The binder, a nanobody, covered a largely helical surface of a Dabb family protein from Microbacteriaceae, along with part of the neighbouring β-sheet. No experimental data underlie what follows: structures and outcomes alike were computed.

Target sequence: MLKHIVTWKMNGETAADRAQQAGEVAAALRGMEGKIPQLKHLEVHVNELDGYDNWDVALITEFADADALAEYVVHPAHQEVVSIVKARSAGRAGVDATV

Starting nanobody: QVQLQESGGGLVQPGGSLRLSCAASGLTSFFNLMGWFRQAPGKEREFVAMILSRGGITDYADSVKGRFTISRDNGKNTVYLQMDSLKPEDTAVYYCAARELGPFDDYRDKDFASWGQGTQVTVSS

Here is the predicted structure of the unmutated complex.
Amino acid sequence: MLKHIVTWKMNGETAADRAQQAGEVAAALRGMEGKIPQLKHLEVHVNELDGYDNWDVALITEFADADALAEYVVHPAHQEVVSIVKARSAGRAGVDATV
Amino acid sequence: QVQLQESGGGLVQPGGSLRLSCAASGLTSFFNLMGWFRQAPGKEREFVAMILSRGGITDYADSVKGRFTISRDNGKNTVYLQMDSLKPEDTAVYYCAARELGPFDDYRDKDFASWGQGTQVTVSS
């Protein structure tokens, strides 16, 4: 299985704005559940602890392989989420690894 | 930097076939697009076909669907355009193009960043 792990930093001006954005991004990500056949595991977390310079949202997903990940990338349900994240993101970091 | 080298253009009769090739160097992103555009004299450059680096995912202009097939050899980082049932209106300079994809890019966006020099395809009656 290919594990696809992504974190994002929200672009809001205040902590309250960034918390609102993190909730919206997490809801959009969770909304993919059951819509994308290649997506074998979906786990979404919003950062809870302050003072560590943590990023705001984490996505943990699993795919059969890199071709399945490519099918997910182009899937309409994922593309809708990309638009929501793009509008709210100040940064992205990702890791893809076979487990 | 991305470099693209096309080959396979030429002169054919209507109903004939050609296979274009484009070898790429300098593509570093795991997800990238390669594709073909064409430009006839006095016309704007138009999209022909594209293929994603993974998953066998393709897109075609309506005018070539069922006649043209794009394929890709990732081991050679080379894209091919098989052109069958050629018509005089397919006469154009064909350009290979490439685009590296970031996490927020729409793969269906036809705004490609890197271009080949072009290869002439002439279909004469």

Numbering is sequential along each chain, and substitutions always refer to the binder. In the starting model, F30 and F31 of CDR1 rested on target A66, L69, A70 and V73. In CDR2, R54 and G55 engaged target D67, and I57 lay beside them. CDR3 reached target R92 through P103, V85 and K86 through F104, and V74 through Y107. Each variant was built on and compared with the current lead, initially this design.

For N32P+G56R+F104W+K110E, the predicted binding verdict was much worse. The variant could not be placed reliably on the target. Of the residues replaced, only F104 had made steady contact, against target V85 and K86. A proline in CDR1 or the loss of a flexible glycine in CDR2 could also have distorted a loop, so no single cause could be assigned.

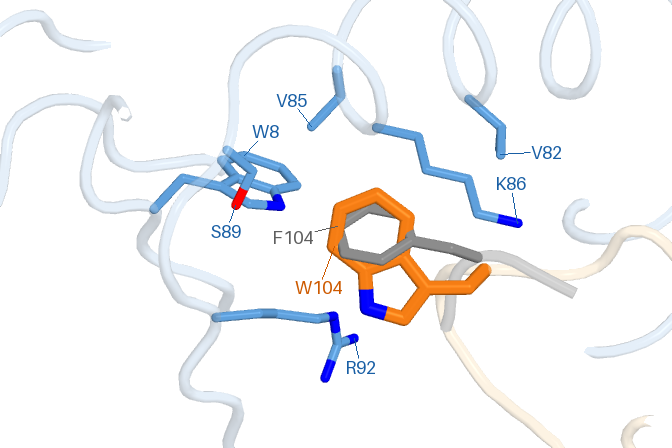
F104W beside target W8, V82, V85, K86 and R92, with the old side chain in gray, the new one in orange and target residues in blue. The close-ups each come from a single predicted structure, whose polar contacts are dashed; only those that persist from model to model count as bonds in the text.

On the prediction for R54F+F104D, binding would be far weaker. No dependable binding mode emerged. Phenylalanine could not reproduce the salt bridge from R54 to target D67, and aspartate put a charge where an aromatic ring had lain against target V85. Either mismatch might have been enough.

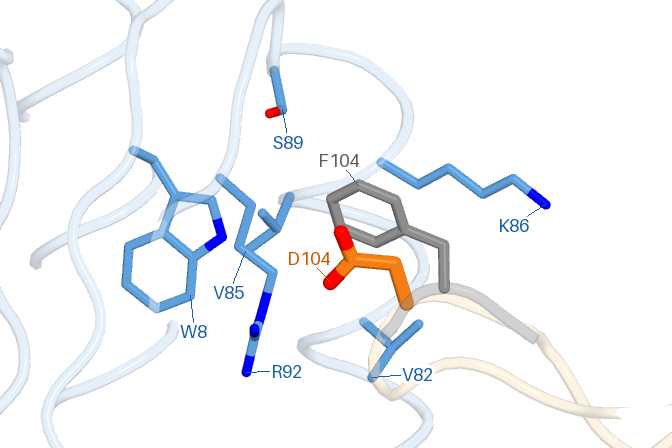
F104D, shown with target W8, V82, V85, K86 and R92.

If tested, G55Y+I57G+F104Y+D106A would be expected to fall far behind the current lead. Its position on the target was uncertain. Glycine at 57 removed the side chain that had covered target A70, E71 and V74, while tyrosine added bulk at 55, whose backbone had hydrogen-bonded to target D67. The added hydroxyl at 104 and the loss of D106, which only grazed target Q79, could not be judged separately.

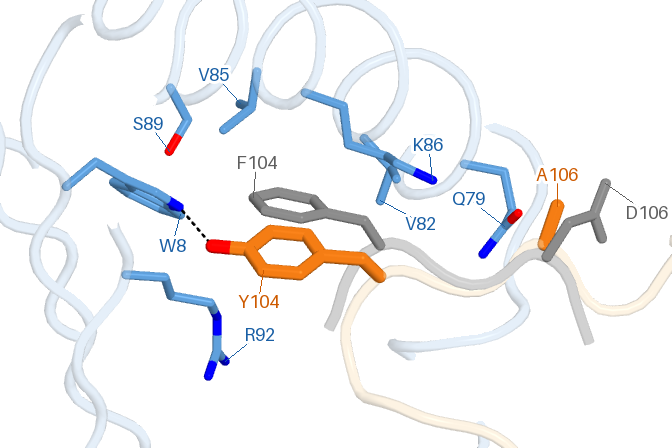
F104Y and D106A near target W8, Q79, V82, V85 and K86.

The computed verdict on F30P+L52N+R54K+D106F was much poorer binding. Again the model settled on no clear arrangement. Proline removed the ring that had rested on target A66, and asparagine brought a polar group to the fringe of target A70 and V74. Lysine kept the charge that paired with target D67, but not arginine's hydrogen-bonding geometry. With a phenylalanine also added near target Q79, the cause remained open.

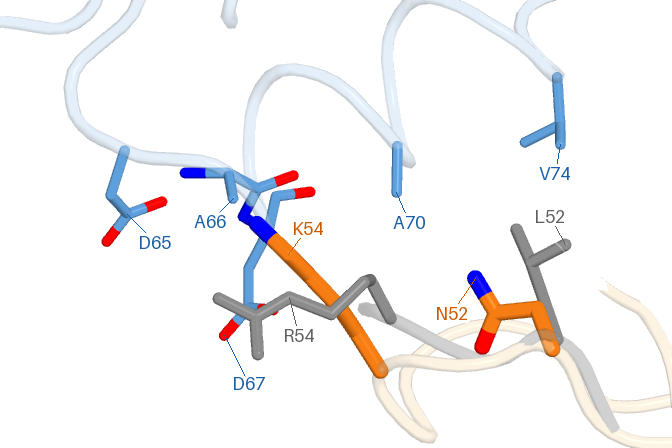
R54K and L52N near target A66, D67, A70 and V74, with the variant overlaid on the earlier design's pose.

I57L+R108N was predicted to make binding weaker. The complex was too uncertain for new contacts to be read. Leucine is as hydrophobic as isoleucine but branches differently, which may have altered the fit against target A70, E71 and V74. R108 had only brushed target Q79, although losing its charge could have affected CDR3 itself.

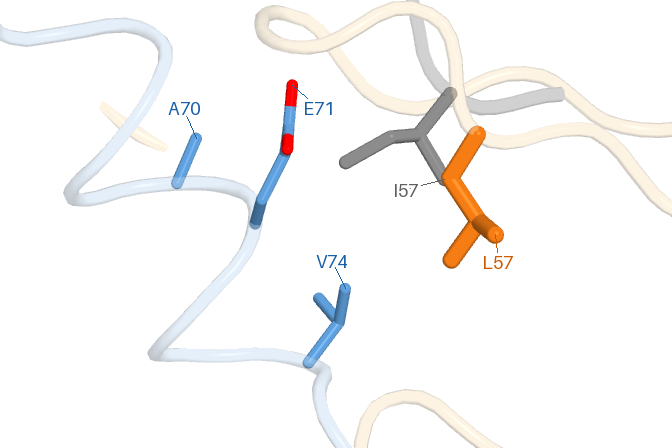
I57L beside target A70, E71 and V74.

In a test, R54Y+P103R+F104N+D106E should, by the prediction, trail the current lead by a wide margin. It had no well-defined placement. The substitutions removed the charge partner of target D67, put an arginine where P103 had met the like-charged target R92, and exchanged the ring at 104 for a small polar amide. Each was a plausible liability, whereas D106E was a conservative change at the periphery.

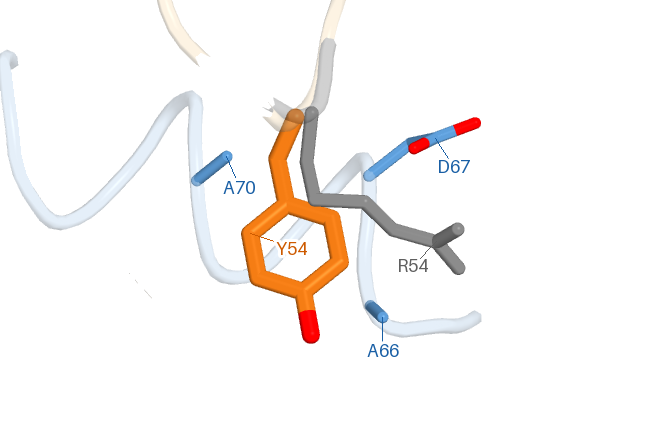
R54Y near target A66, D67 and A70, with the variant superimposed on the earlier design's pose.

For F30Y+F31L+G56S+I57F, the predicted verdict was improved binding, and this variant became the current lead. Y30 lay against target A66 and L69 and hydrogen-bonded to the backbone of A66 and A70. The smaller L31 kept contact with target A70 and V73. Where glycine had made no steady contact, S56 bonded to target E71 through both backbone and side chain, and F57 rested on target V74.

Elsewhere, G55 lost its bond to target D67, while L52 gained contact with target V74, P103 with H4, and F104 with W8. The new hydroxyl groups may have anchored the loops on the helix, but the four substitutions could only be credited together.

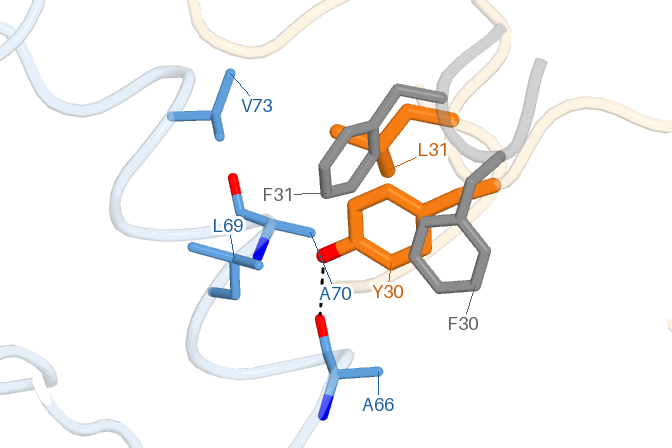
F31L and F30Y against target A66, L69, A70 and V73.

On the prediction, G102F would leave binding about the same, and it was not carried forward. Glycine and phenylalanine alike made only marginal contact with target V73. This CDR3 position evidently had room for a ring but offered it little surface to bury.

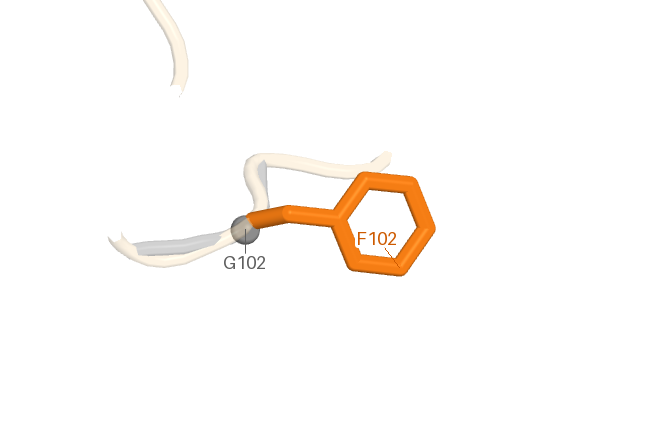
G102F, with no target residue close enough to be drawn.

If tested, Y30V+G55A would be expected to finish far behind the current lead. The binder could no longer be positioned with confidence. Valine lacked both the reach and the hydroxyl with which Y30 had engaged the target backbone at A66 and A70. G55 lay just at the edge of target D67 and E71, and even a methyl group there might have strained the CDR2 turn.

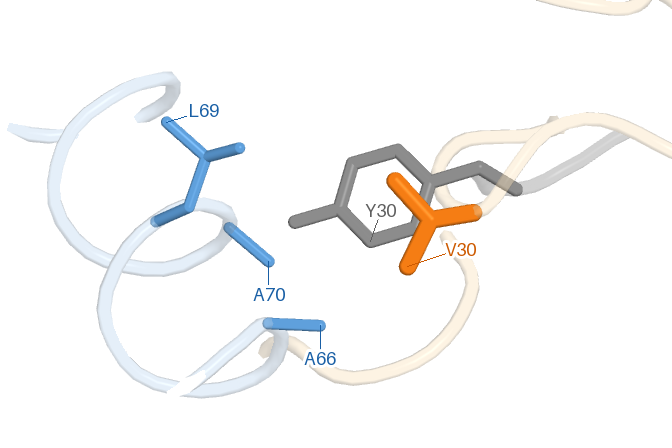
Y30V beside target A66, L69 and A70.

The modelled verdict on L31N+R54K+G102E+P103F was much worse binding. No credible complex resulted. Asparagine replaced a leucine suited to the nonpolar target A70 and V73, and lysine altered the partner of target D67. In CDR3, a charge was introduced near target V73, and the rigid proline that had met target H4 and R92 was removed. These effects could not be disentangled.

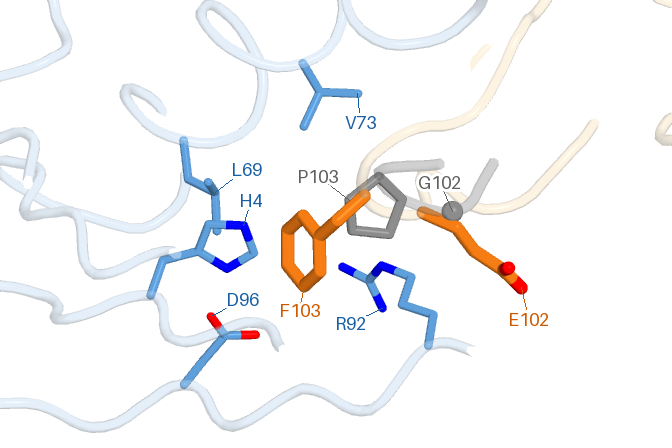
P103F and G102E among target H4, L69, V73, R92 and D96.

Y30L+G102S+F104I+D105S was predicted to weaken binding greatly. The model gave no trustworthy orientation. Two aromatic residues became aliphatic, removing the hydroxyl of Y30 and the flat ring that F104 had presented to target W8 and V85. D105 had bonded to target Q79 through its backbone, which serine could in principle also do, though the serines at 102 and 105 may have changed the loop's shape.

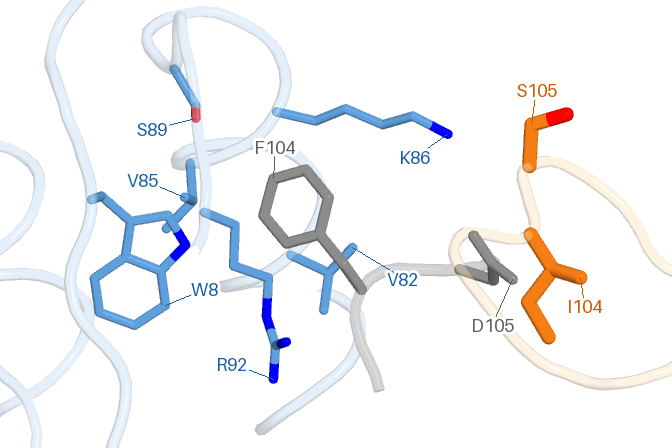
F104I and D105S near target W8, V82, V85, K86 and R92, with the variant overlaid on the earlier design's pose.

Tested alone, G55L should, according to the model, come out far behind the current lead. This one substitution left the binding mode unresolved, although G55 had scarcely touched target D67 and E71. Tyrosine and alanine here had also belonged to poorly ranked variants. The likely explanation was that CDR2 needed glycine's backbone freedom, or had no space for a side chain so close to the helix.

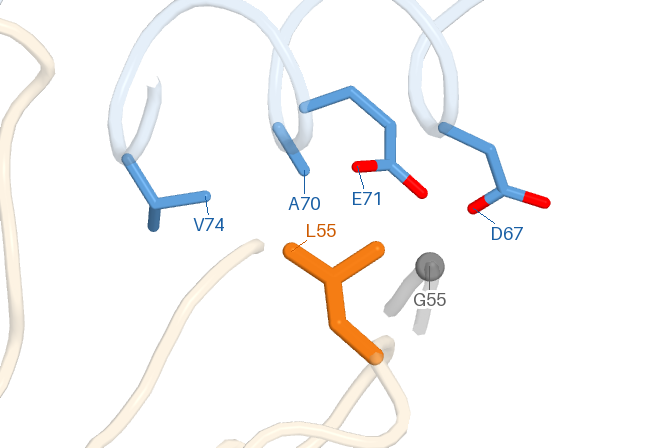
G55L near target D67, A70, E71 and V74.

For F104K+Y107M, the computed verdict was much worse binding. K104 gave up the contacts with target W8 and V85 and lay instead against target R92, a residue of like charge. M107 preserved tyrosine's contacts with target V74 and Q79 and added a backbone hydrogen bond to Q79. The contacts thus pointed to the lysine as the more probable cause.

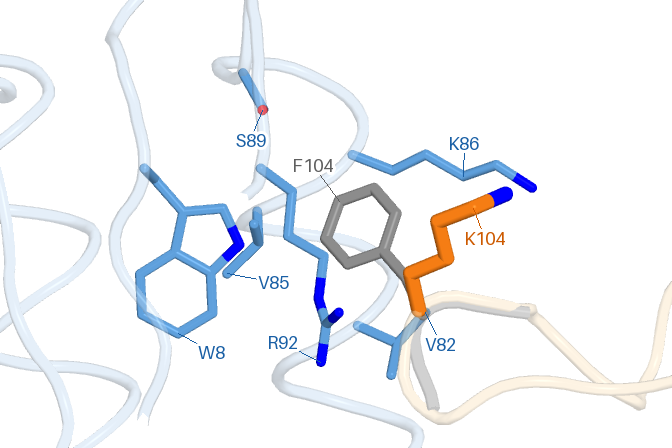
F104K with target W8, V82, V85, K86 and R92.

On the prediction for R54M+G55Q+S56D+D105P, binding would be far weaker. The variant found no convincing position. CDR2 lost its glycine and the charge that paired with target D67, and an aspartate took the place of the serine bonded to the acidic target E71. Proline, which has no amide hydrogen, may also have disturbed the backbone bond from position 105 to target Q79.

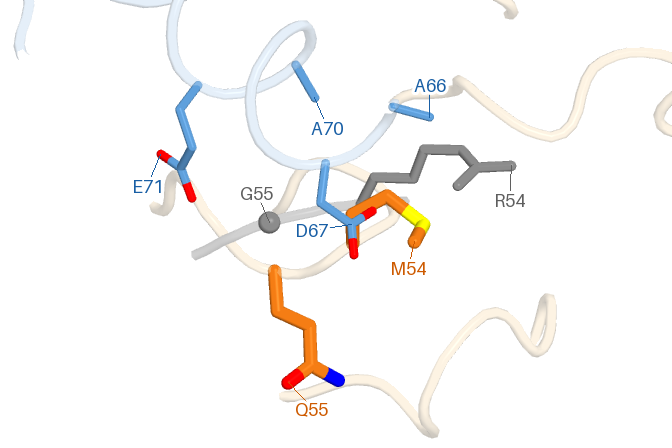
R54M and G55Q near target A66, D67, A70 and E71, with the variant superimposed on the earlier design's pose.

If tested, Y30F+M34I+F104W+Y107I would be expected to come out about level with the current lead, which was retained. F30 still covered target A66 and L69 but had no hydroxyl to bond to the helix backbone, and I34, like methionine, stayed off the interface. W104 lay along target K86, S89, G91 and R92 rather than against W8 and V85. I107 kept contact with target V74 and Q79 and gained a backbone bond to Q79, while D105 lost its own and P103 left target H4. Gains and losses may have cancelled.

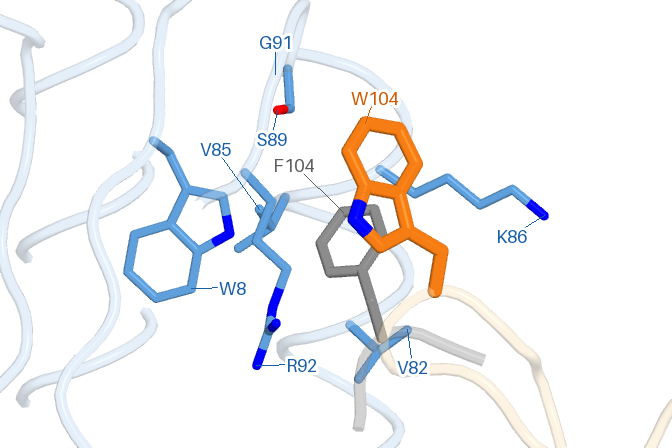
F104W beside target W8, V85, K86, S89, G91 and R92.

The predicted verdict on Y107V+K110E was improved binding, making it the current lead. V107 maintained contact with target V74 and Q79 and added a backbone hydrogen bond to Q79, although P103 lost contact with target H4. A compact side chain may have let CDR3 approach the helix more closely, but methionine and isoleucine had formed the same bond in variants that brought no gain. Neither lysine nor glutamate at 110 made steady contact, so any contribution from the charge reversal was presumably indirect.

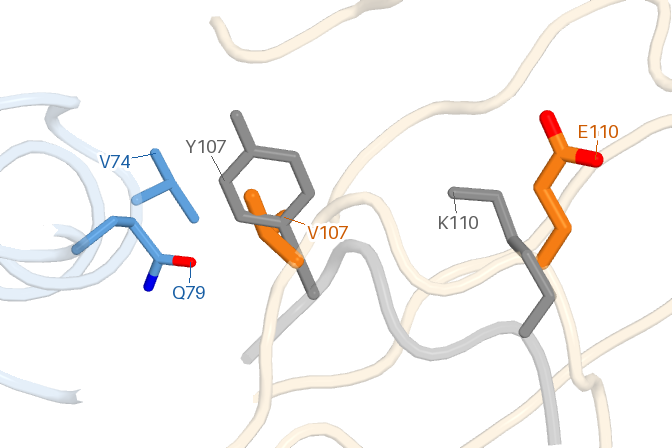
Y107V and K110E, shown with target V74 and Q79.

F104W on its own was predicted to make binding stronger, and it was carried forward. In the preceding lead, F104 had touched target W8, V82, V85 and R92. Tryptophan gave up V85, kept the others, extended to target L29, L59, H78 and V81, and hydrogen-bonded to target H4. P103 shifted from target R92 to H4.

The larger indole appeared to fill a mostly hydrophobic pocket between helices and sheet, with its NH finding a polar partner. Earlier variants containing W104 had been unplaceable or had held the ring elsewhere, which suggested that the benefit depended on the rest of the binder.

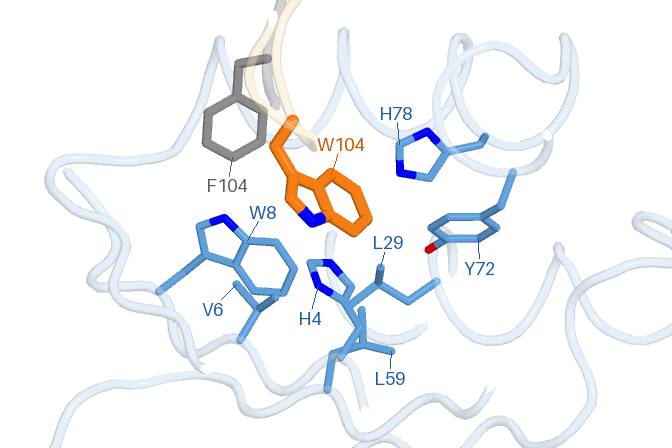
F104W among target H4, V6, W8, L29, L59, Y72 and H78.

In a test, R54L would be expected to fall far behind the current lead. Arginine had formed a salt bridge with target D67 and rested on A70, whereas leucine only skimmed A66, D67 and A70. Y30 also lost its hydrogen bonds to the target backbone and its contact with L69. R54 therefore seemed to steady the neighbouring CDR1 as well as supplying a charge pair, consistent with the poor showing of every variant that replaced it.

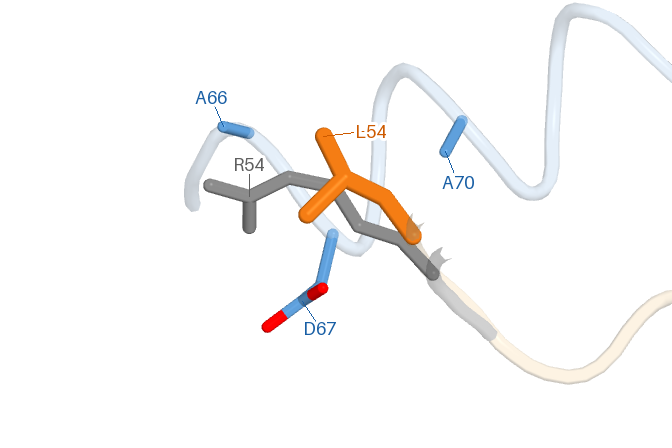
R54L beside target A66, D67 and A70.

For S56E+F57I, the modelled verdict was much worse binding. E56 made no steady contact, forfeiting serine's hydrogen bonds to target E71, plausibly because the carboxylates repelled each other. I57 still rested on target V74. The disturbance spread, as Y30 lost target L69 and its bond to A70, and V107 left target V74. The contacts implicated the glutamate more than the isoleucine, though neither was isolated.

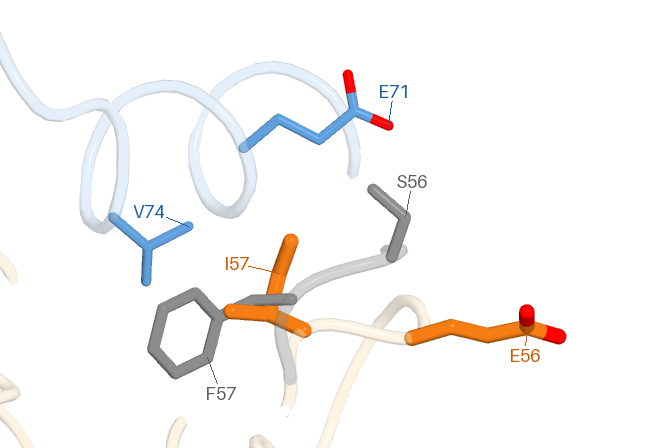
F57I and S56E next to target E71 and V74.

The best design overall was the lead obtained with the single F104W substitution, carrying F30Y+F31L+G56S+I57F+F104W+Y107V+K110E relative to the start. Its predicted binding was far better than that of the starting nanobody, and its interface was modelled with confidence.

Final nanobody: QVQLQESGGGLVQPGGSLRLSCAASGLTSYLNLMGWFRQAPGKEREFVAMILSRGSFTDYADSVKGRFTISRDNGKNTVYLQMDSLKPEDTAVYYCAARELGPWDDVRDEDFASWGQGTQVTVSS

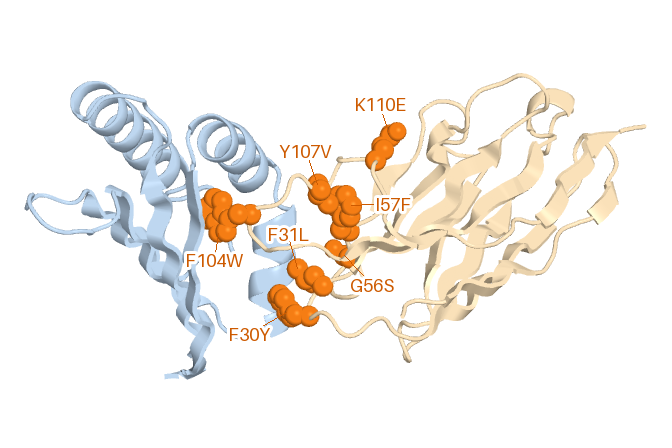
The whole final complex, with the target in pale blue, the binder in pale orange and side chains that differ from the start as orange spheres.

Taken together, the predictions favored a binder that gripped the target helix from A66 to V74 with CDR1 and CDR2 and filled the adjacent pocket with CDR3. The clearest preferences, each isolated by a single substitution, were tryptophan at 104 for the pocket around target H4, W8 and V82, arginine at 54 opposite target D67, and glycine at 55. Supported only in combination were tyrosine at 30 for the target backbone at A66 and A70, serine at 56 for target E71, and nonpolar residues at 31, 57 and 107 over target A70, V73 and V74. The favored design also kept L52 on target V74, P103 against target H4, and backbone bonds from 105 and 107 to target Q79.

The predictions argued against losing R54 or adding a side chain at 55. Less directly, they disfavored acidic residues at 56 and non-aromatic residues at 30 or 104. Added bulk at 102, where there was little target surface to meet, brought no computed benefit.